The site on this STAS/SEC14 domain-containing protein, from an unclassified Synechococcus, posed a problem of chemical fit: how to cover a largely nonpolar surface while accommodating the charged side chains and backbone groups scattered across it. The starting design was a 73-residue minibinder with three helices. All structures and binding effects described here came from computation, not measurement.

Target sequence: MTVTSSHGFTLESVDVAHGSVITVFARGRLSHQDYQEFIPQLEAAIAEQTGDRLRLVFDARELVGWEPQAAVDDLRLGLRHGRHVERVALITEARWLTLLSSVVGLLMPGELRHFEDRASADAWIRA

Starting binder sequence: LRKIIRLLEKIIRLLEKLIELEEEEDEENEEEEEELIGEAVRAYYEFSKEMGVPPMFLFLGVVAVIQYRRRRQ

Co-folded model of the target and the binder:
């Protein structure tokens, strides 16, 4: 298996005891086209799960940023599916998330957590 | 720090309005929604610039606001 793109999404879905966990790998500077390719994959994975509660892992360690239109796409996607999200694990090396959580705790409720490694994120998201 | 907090409060209010519009799923709201989305994206980029870091997922911001509102209801 070879990596053919320096930016975009890769998605996998794994069934666990209480539903599905959808893992999203985001890398590079995300474009509008990246979201156009990603959204059908995400929606197919959501449609195939047996419950209505989503648990997501975002691996953003290789993420650089967004084009402005991609940021719009990202917001629209949250508006469309965010009400079904039960837990989110964000994997990133960005220390500013830790600082923000310490200062404005209301913006990071307990069902949305930051991790620096995949194993810790996987353990929490499946609990 | 106070400016960052004010930007966050603005973003939260914009996201709350957008969430309400999405719940209605009314085509008449498309123009208003588009304006609010633009406003929210601009505010989020300004927030990122003040923090000195790249922007993060607005998707996560929406999830956080939804979950926060559920805890207070």
């Amino acid at each position: 298996m070879t990596v053919t793109s320096s930016h975009g999404f890769t998605l996998e879905s794994v069934d666990v005891a209480h539903g599905s966990v959808i893992t999203v790998f985001a890398r590079g500077r995300l474009s509008h086209q990246d979201y156009q390719e990603f959204i059908p994959q995400l929606e197919a994975a959501i449609a195939e799960q047996t419950g209505d509660r989503l648990r997501l892992v975002f691996d953003a360690r290789e993420l650089v940023g967004w084009e402005p239109q991609a940021a719009v796409d990202d917001l629209r996607l949250g508006l469309r599916h965010g009400r079904h999200v039960e837990r989110v694990a964000l994997i990133t090396e960005a220390r500013w998330l830790t600082l923000l959580s310490s200062v404005v705790g209301l913006l990071m409720p307990g069902e949305l957590r930051h991790f620096e490694d995949r194993a810790s994120a996987d353990a929490w998201i499946r609990a | 720090l106070r400016k960052i907090i004010r930007l966050l409060e603005k973003i939260i209010r914009l996201l709350e309005k957008l969430i309400e519009l999405e719940e209605e799923e009314d085509e008449e709201n498309e123009e208003e929604e588009e304006e609010l989305i633009g406003e929210a994206v601009r505010a989020y980029y300004e927030f990122s610039k003040e923090m000195g870091v790249p922007p993060m997922f607005l998707f996560l911001g929406v999830v956080a606001v939804i979950q926060y509102r559920r805890r207070r209801q």

Each design was compared with the parent sequence, the best obtained up to that point. Mutated residues belong to the binder, and their contact partners to the target.

## Design 1

L1S replaced the N-terminal leucine, which lay against target Val103. The predicted call was better, and the mutation was kept. Ser1 made no persistent contact. Serine may suit an exposed chain end, but the contacts did not explain the gain.

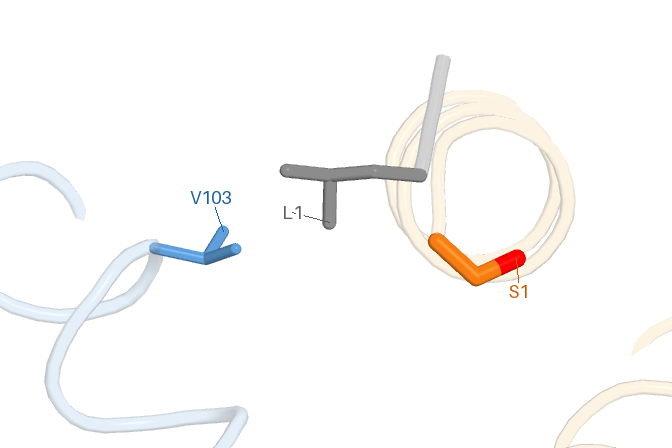
L1S near target Val103, with the old side chain gray, the new one orange and target residues blue. Each close-up shows one of several predicted models, with close polar atoms joined by dashes; the text counts only contacts that most of the models share.

## Design 2

Y45Q, L60V and Y68R were combined. In helix 2, Tyr45 had touched target Ala71 and hydrogen-bonded to the Trp66 backbone. In helix 3, Leu60 had contacted target Phe58, Val88 and Leu90, and Tyr68 had met Leu107. Scored against the target, the variant showed a predicted gain in affinity and became the parent sequence.

Gln45 only grazed target Pro68, Val60 exchanged Leu90 for Leu112, and Arg68 retained Leu107. Binder Leu8 and Ile12 also reached target Leu106. The smaller valine may have eased the seating of helix 3, although no mutation could be credited individually.

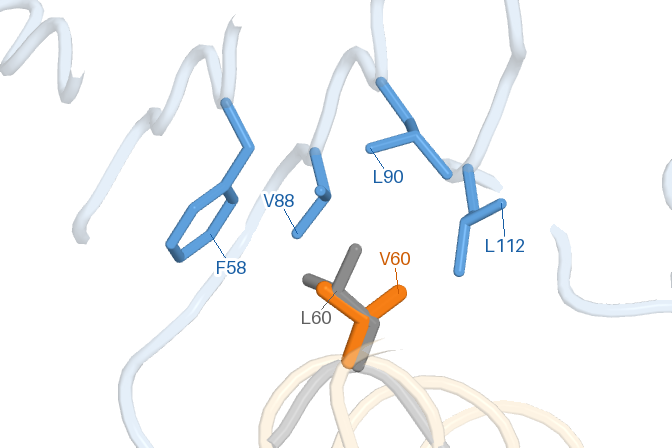
L60V with target Phe58, Val88, Leu90 and Leu112.

## Design 3

L18E altered a helix 1 contact with target Leu75 and Leu79. V53K and F57Y altered the loop before helix 3, where Val53 skimmed Val64, Gly65 and Trp96, and Phe57 sat among Ala26, Phe58, Ala60, Leu63, Trp66, Asp74 and Leu90. When these were modeled, the complex was strongly destabilized.

The binder moved, and Glu18 formed a salt bridge with target Arg76, but Lys53 and Tyr57 had no lasting partners. The ion pair apparently could not repay the lost nonpolar burial.

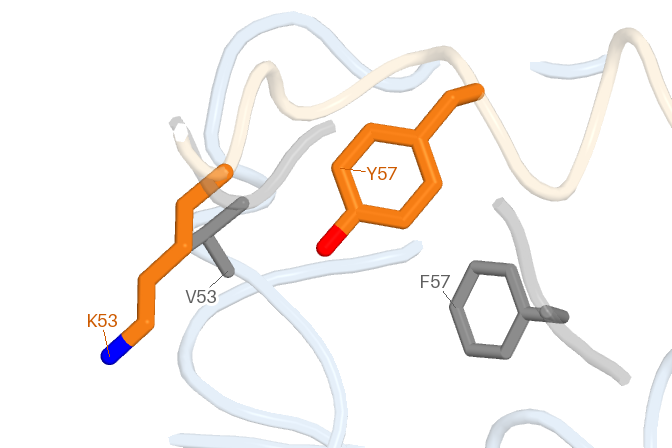
F57Y and V53K, with the old binder superimposed on the new pose and no target residue near enough to draw.

## Design 4

G52M and V53H changed loop residues lightly touching target Trp96. F59S removed a helix 3 ring surrounded by target Leu56, Phe58, Leu77, Gly78, His81 and Val85. According to the model, the set appeared to compromise binding severely.

In the displaced complex, Met52 was unengaged, while His53 hydrogen-bonded to target Trp96 and Ser59 to Asp74. These bonds were probably poor substitutes for a filled hydrophobic pocket.

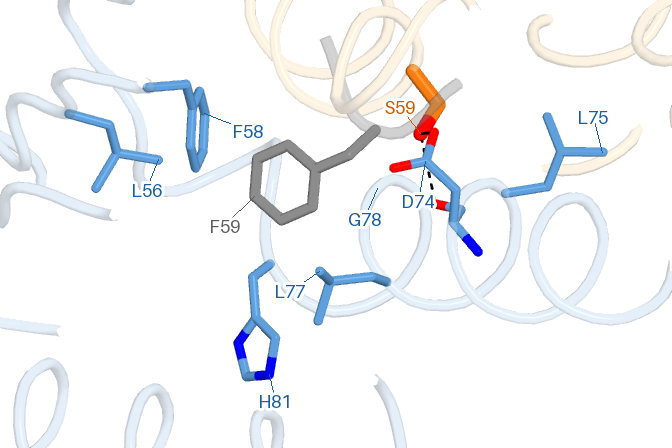
F59S with target Leu56, Phe58, Asp74, Leu77 and Gly78.

## Design 5

G52L was joined by M56F, at a loop methionine lying against target Leu99, Leu100 and Val103, and R70M, at a helix 3 arginine hydrogen-bonded to the Arg83 backbone. Given these mutations, the model expected diminished binding.

Leu52 and Met70 found no stable partners, and Phe56 only brushed target Trp66 and Leu100. A rigid ring may have followed this surface less well than methionine, and Met70 could not donate arginine's side-chain hydrogen bond.

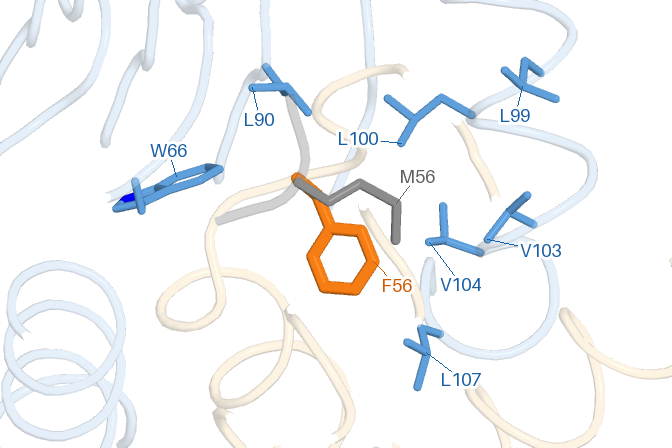
M56F with target Trp66, Leu99, Leu100 and Val103.

## Design 6

L15W and E22D changed helix 1, where Leu15 grazed target Leu75 and Glu22 rested on Leu79. V53A trimmed the loop valine near target Trp96. The predicted call was worse.

Trp15 and Ala53 remained marginal, while Asp22 traded target Leu79 for a salt bridge with Arg83. An exposed ion pair was perhaps worth less than covering that leucine.

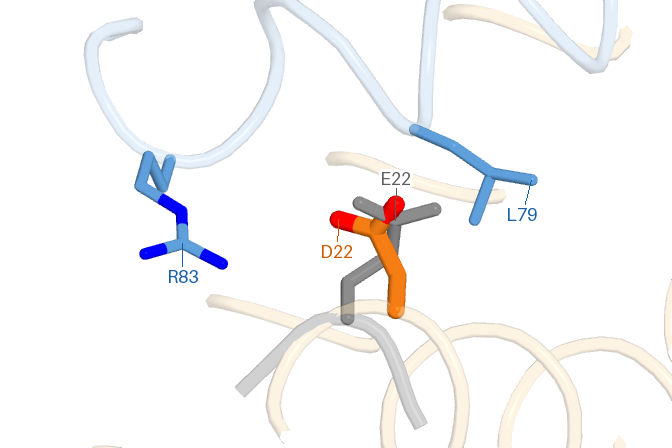
E22D with target Leu79 and Arg83.

## Design 7

V62A shortened a helix 3 residue that covered target Gly78 and Leu79. The variant showed a predicted loss in affinity.

Ala62 reached only Gly78, and binder Leu18 lost target Leu75. Valine's extra methyl groups likely helped close the hydrophobic seam along this target helix.

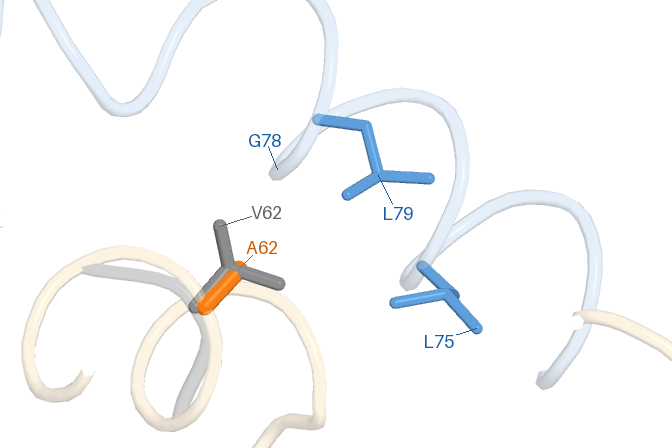
V62A with target Leu75, Gly78 and Leu79.

## Design 8

F59K placed lysine in the pocket bounded by target Leu56, Phe58, Leu77 and Val85. In the model, the complex was greatly destabilized.

No reliable binding arrangement emerged. The likely causes were the lost ring and the cost of stripping water from a charge in a nonpolar cavity.

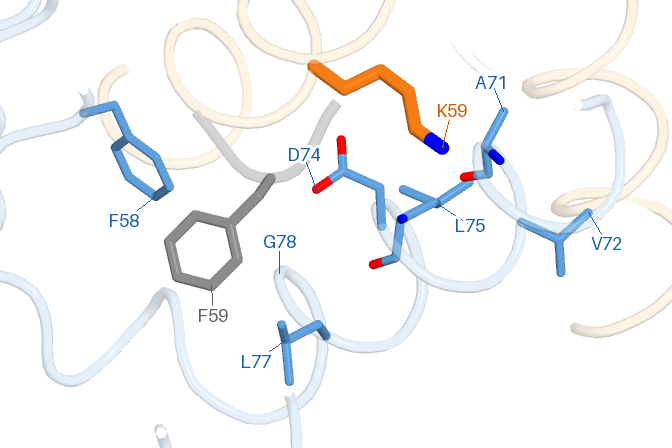
F59K superimposed on the parent's pose, with target Phe58, Asp74, Leu77 and Gly78.

## Design 9

I19T changed a helix 1 residue at the fringe of target Leu79. F59L replaced the pocket ring, and V60I enlarged its neighbor against target Phe58, Val88 and Leu112. The combination appeared to compromise predicted binding badly.

The binder could not be placed with confidence. Both helix 3 mutations preserved hydrophobicity, suggesting that shape also mattered, though the three effects were inseparable.

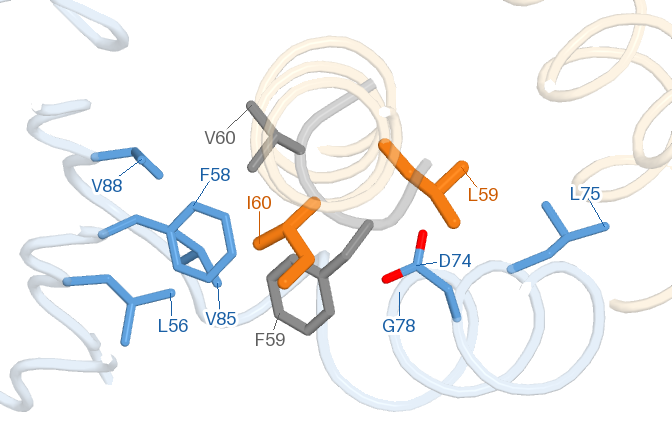
F59L and V60I with target Leu56, Phe58, Val85 and Val88.

## Design 10

P54V removed a loop proline contacting target Trp96 and Leu99, and V60H changed the valine beside Phe58 and Val88. Q67Y replaced a helix 3 glutamine hydrogen-bonded to the target backbone at Glu86 and Glu111. The model expected sharply diminished binding.

The binder repositioned, with Val54 at target Gly65 and Trp66, His60 bonded to Asp74, and Tyr67 bonded to the Leu79 backbone. Losing proline's rigidity, burying a polar ring and removing the amide could each have contributed.

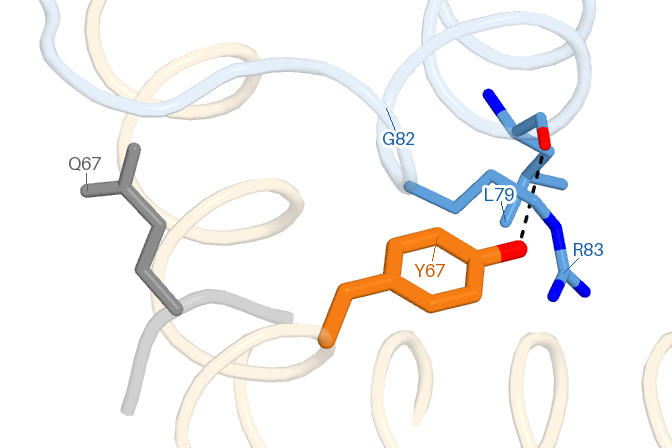
Q67Y with target Leu79, Gly82 and Arg83, the old binder superimposed on the new pose.

## Design 11

E34N and F47I altered helix 2, where Glu34 formed a salt bridge with target Arg76 and Phe47 touched Leu99. I66L changed a helix 3 contact with target Gly82 and Arg83. The computed verdict was worse.

Asn34 hydrogen-bonded to Arg76 and Leu66 kept both partners, but Ile47 disengaged. Binder Pro54 and Met56 also lost target Leu99, so uncovering that leucine was a plausible cause.

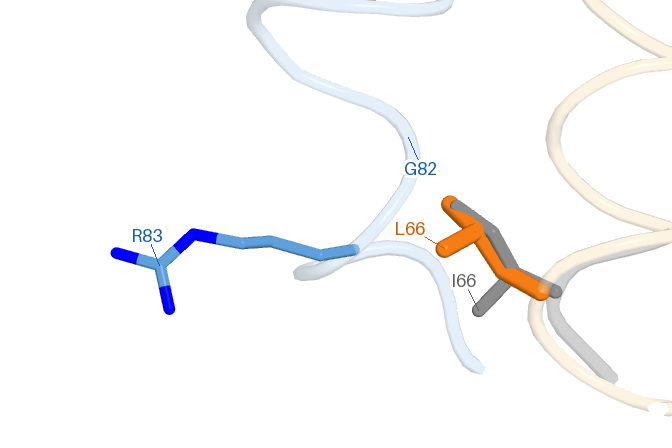
I66L with target Gly82 and Arg83.

## Design 12

F57R and F59Q replaced the two rings flanking target Phe58, and I66K changed the contact with Gly82 and Arg83. The variant showed a large predicted loss in affinity.

The model found no dependable placement. Polar groups presumably suited neither pocket, and Lys66 may have been repelled by target Arg83.

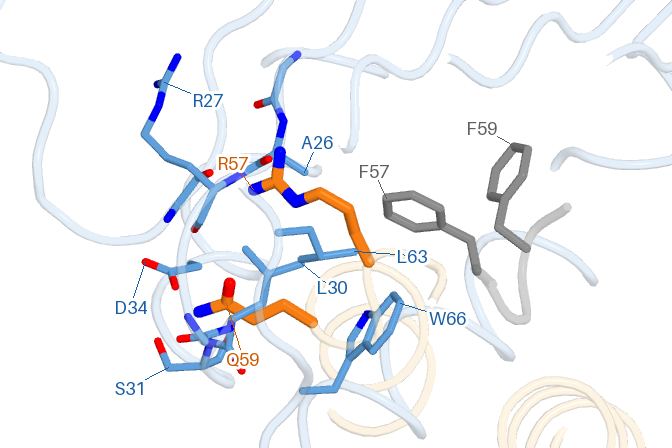
F57R and F59Q superimposed on the parent's pose, with target Ala26, Leu63 and Trp66.

## Design 13

L18Y enlarged the helix 1 leucine spanning target Leu75 and Leu79. When it was modeled, the complex was markedly destabilized.

Tyr18 retained only Leu79, while binder Leu8 and Ile12 lost target Leu106, and binder Ile37 lost Val72. The ring may have disturbed the seating of both helices. Together with L18E, this suggested a preference for a compact aliphatic residue.

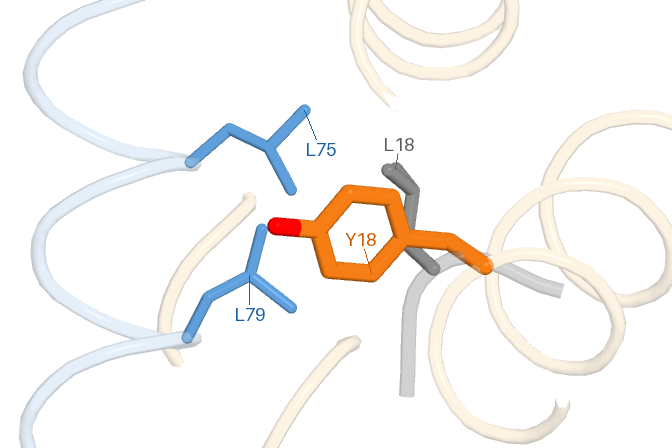
L18Y with target Leu75 and Leu79.

## Design 14

E34Y removed the partner of target Arg76, I37L changed a helix 2 residue against Val72, Leu75 and Arg76, and F59Y added a hydroxyl to the pocket ring. By prediction, the set appeared to compromise binding heavily.

Tyr34 made no sustained contact, and Leu37 kept its partners. Tyr59 stayed in the pocket but lost target Phe58, His81 and Val85. The hydroxyl may have fitted poorly, though its effect was not isolated.

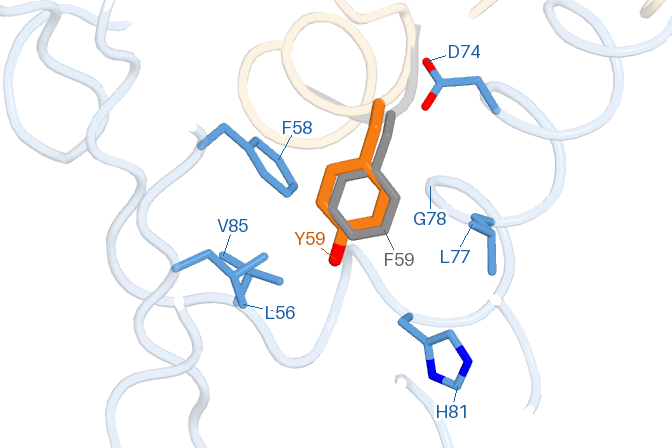
F59Y with target Leu56, Phe58, His81 and Val85.

## Design 15

M56P and F57P replaced the loop residues lying against target Leu100 and Trp66, respectively, and R68Y restored the original tyrosine near Leu107. The expected binding was greatly diminished.

The binder settled differently, with Pro56 at target Leu90 and Trp96, Pro57 at Phe9 and Ala26, and Tyr68 free. Consecutive prolines probably reshaped the loop while removing two large nonpolar side chains.

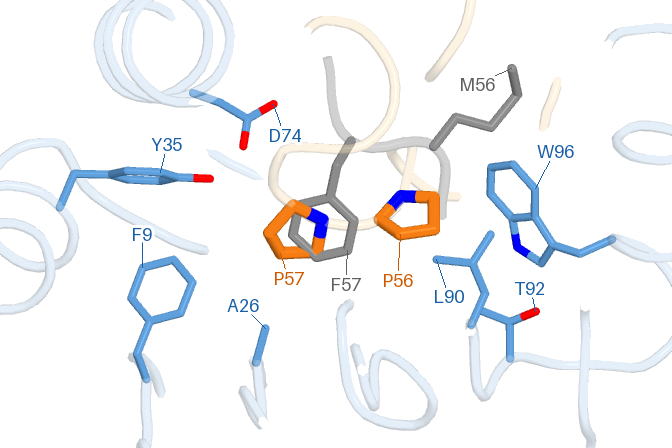
F57P and M56P with target Phe9, Ala26, Leu90 and Trp96.

## Design 16

E34Q neutralized the glutamate paired with target Arg76. The predicted call was no appreciable difference, and the parent sequence was retained.

Gln34 hydrogen-bonded to the same arginine, suggesting that charge was dispensable here. The losses accompanying E34N and E34Y may therefore have owed much to their companion mutations.

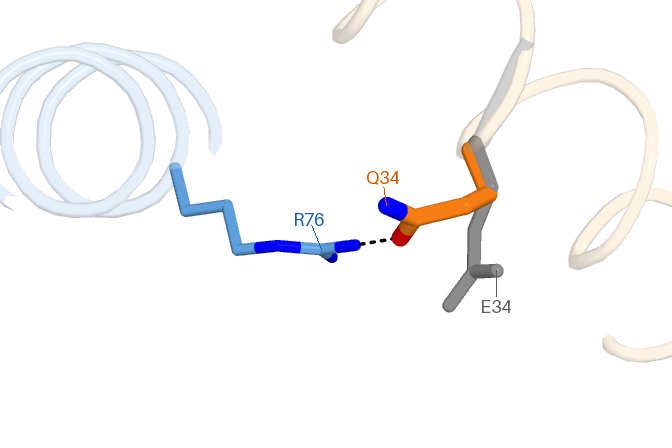
E34Q with target Arg76.

## Design 17

F59V substituted a small branched residue for the ring between target Leu56, Phe58 and Val85. The variant showed a steep predicted loss in affinity.

No credible complex was obtained. Valine was nonpolar but probably too short to fill the cavity, consistent with a need for phenylalanine's shape as well as its hydrophobicity.

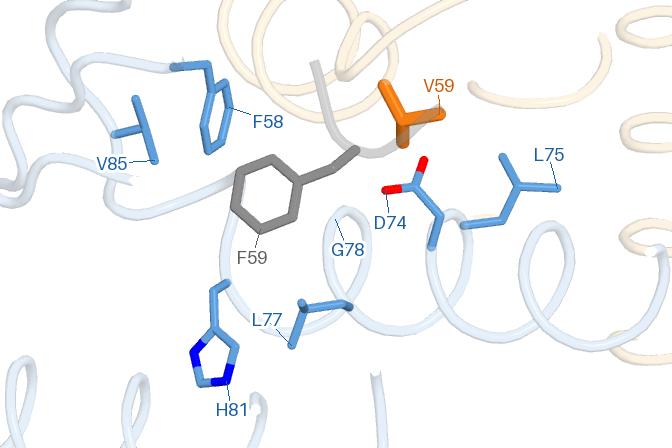
F59V with target Phe58, Leu77, Gly78 and Val85.

## Design 18

F57V made the same substitution in the loop, at the ring reaching target Ala26, Phe58, Leu63, Trp66 and Leu90. The modeled complex was destabilized, though less than with F59V.

Val57 held only Phe58 and Trp66. This pocket apparently tolerated partial filling, at a cost.

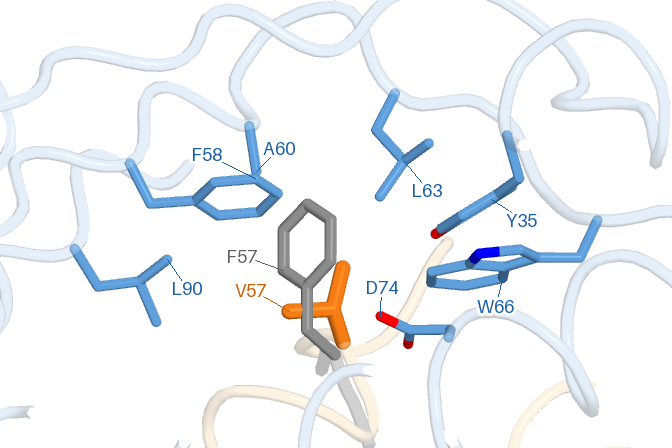
F57V with target Phe58, Leu63, Trp66 and Leu90.

## The resulting binder

Design 2 was the best overall, carrying L1S, Y45Q, L60V and Y68R. Its interface was modeled with confidence, and it was predicted to bind far better than the starting design.

Final binder sequence: SRKIIRLLEKIIRLLEKLIELEEEEDEENEEEEEELIGEAVRAYQEFSKEMGVPPMFLFVGVVAVIQRRRRRQ

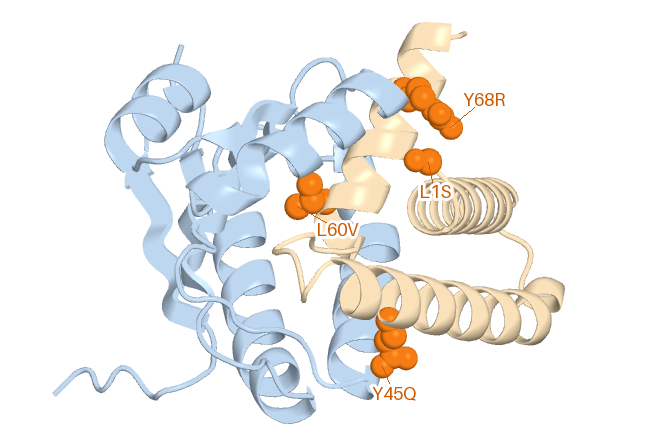
The final complex, with the target pale blue, the binder pale orange and side chains differing from the start as orange spheres.

## What the predictions favored

The predictions favored two phenylalanines at the center of the interface. Binder Phe59 filled the pocket around target Leu56, Leu77 and Val85, and Phe57 occupied the one around Leu63, Trp66 and Leu90. Every design that replaced either fared worse. Beside them, the backbone of binder Leu58 and Phe59 hydrogen-bonded to target Asp74.

Around this core, the preferred binder residues were compact and aliphatic: Leu18 and Val62 over target Leu79 and, less certainly, Val60 against Val88. Grouped mutations also supported keeping binder Phe47, Pro54 and Met56 over target Leu99, and Gln67 and Arg70 for hydrogen bonds to the target backbone. Binder position 34 accepted either glutamate or glutamine opposite target Arg76.

The changes to avoid were shrinking either phenylalanine or adding polarity to it, placing a bulky ring at position 18, and giving up nonpolar contact for new salt bridges or hydrogen bonds.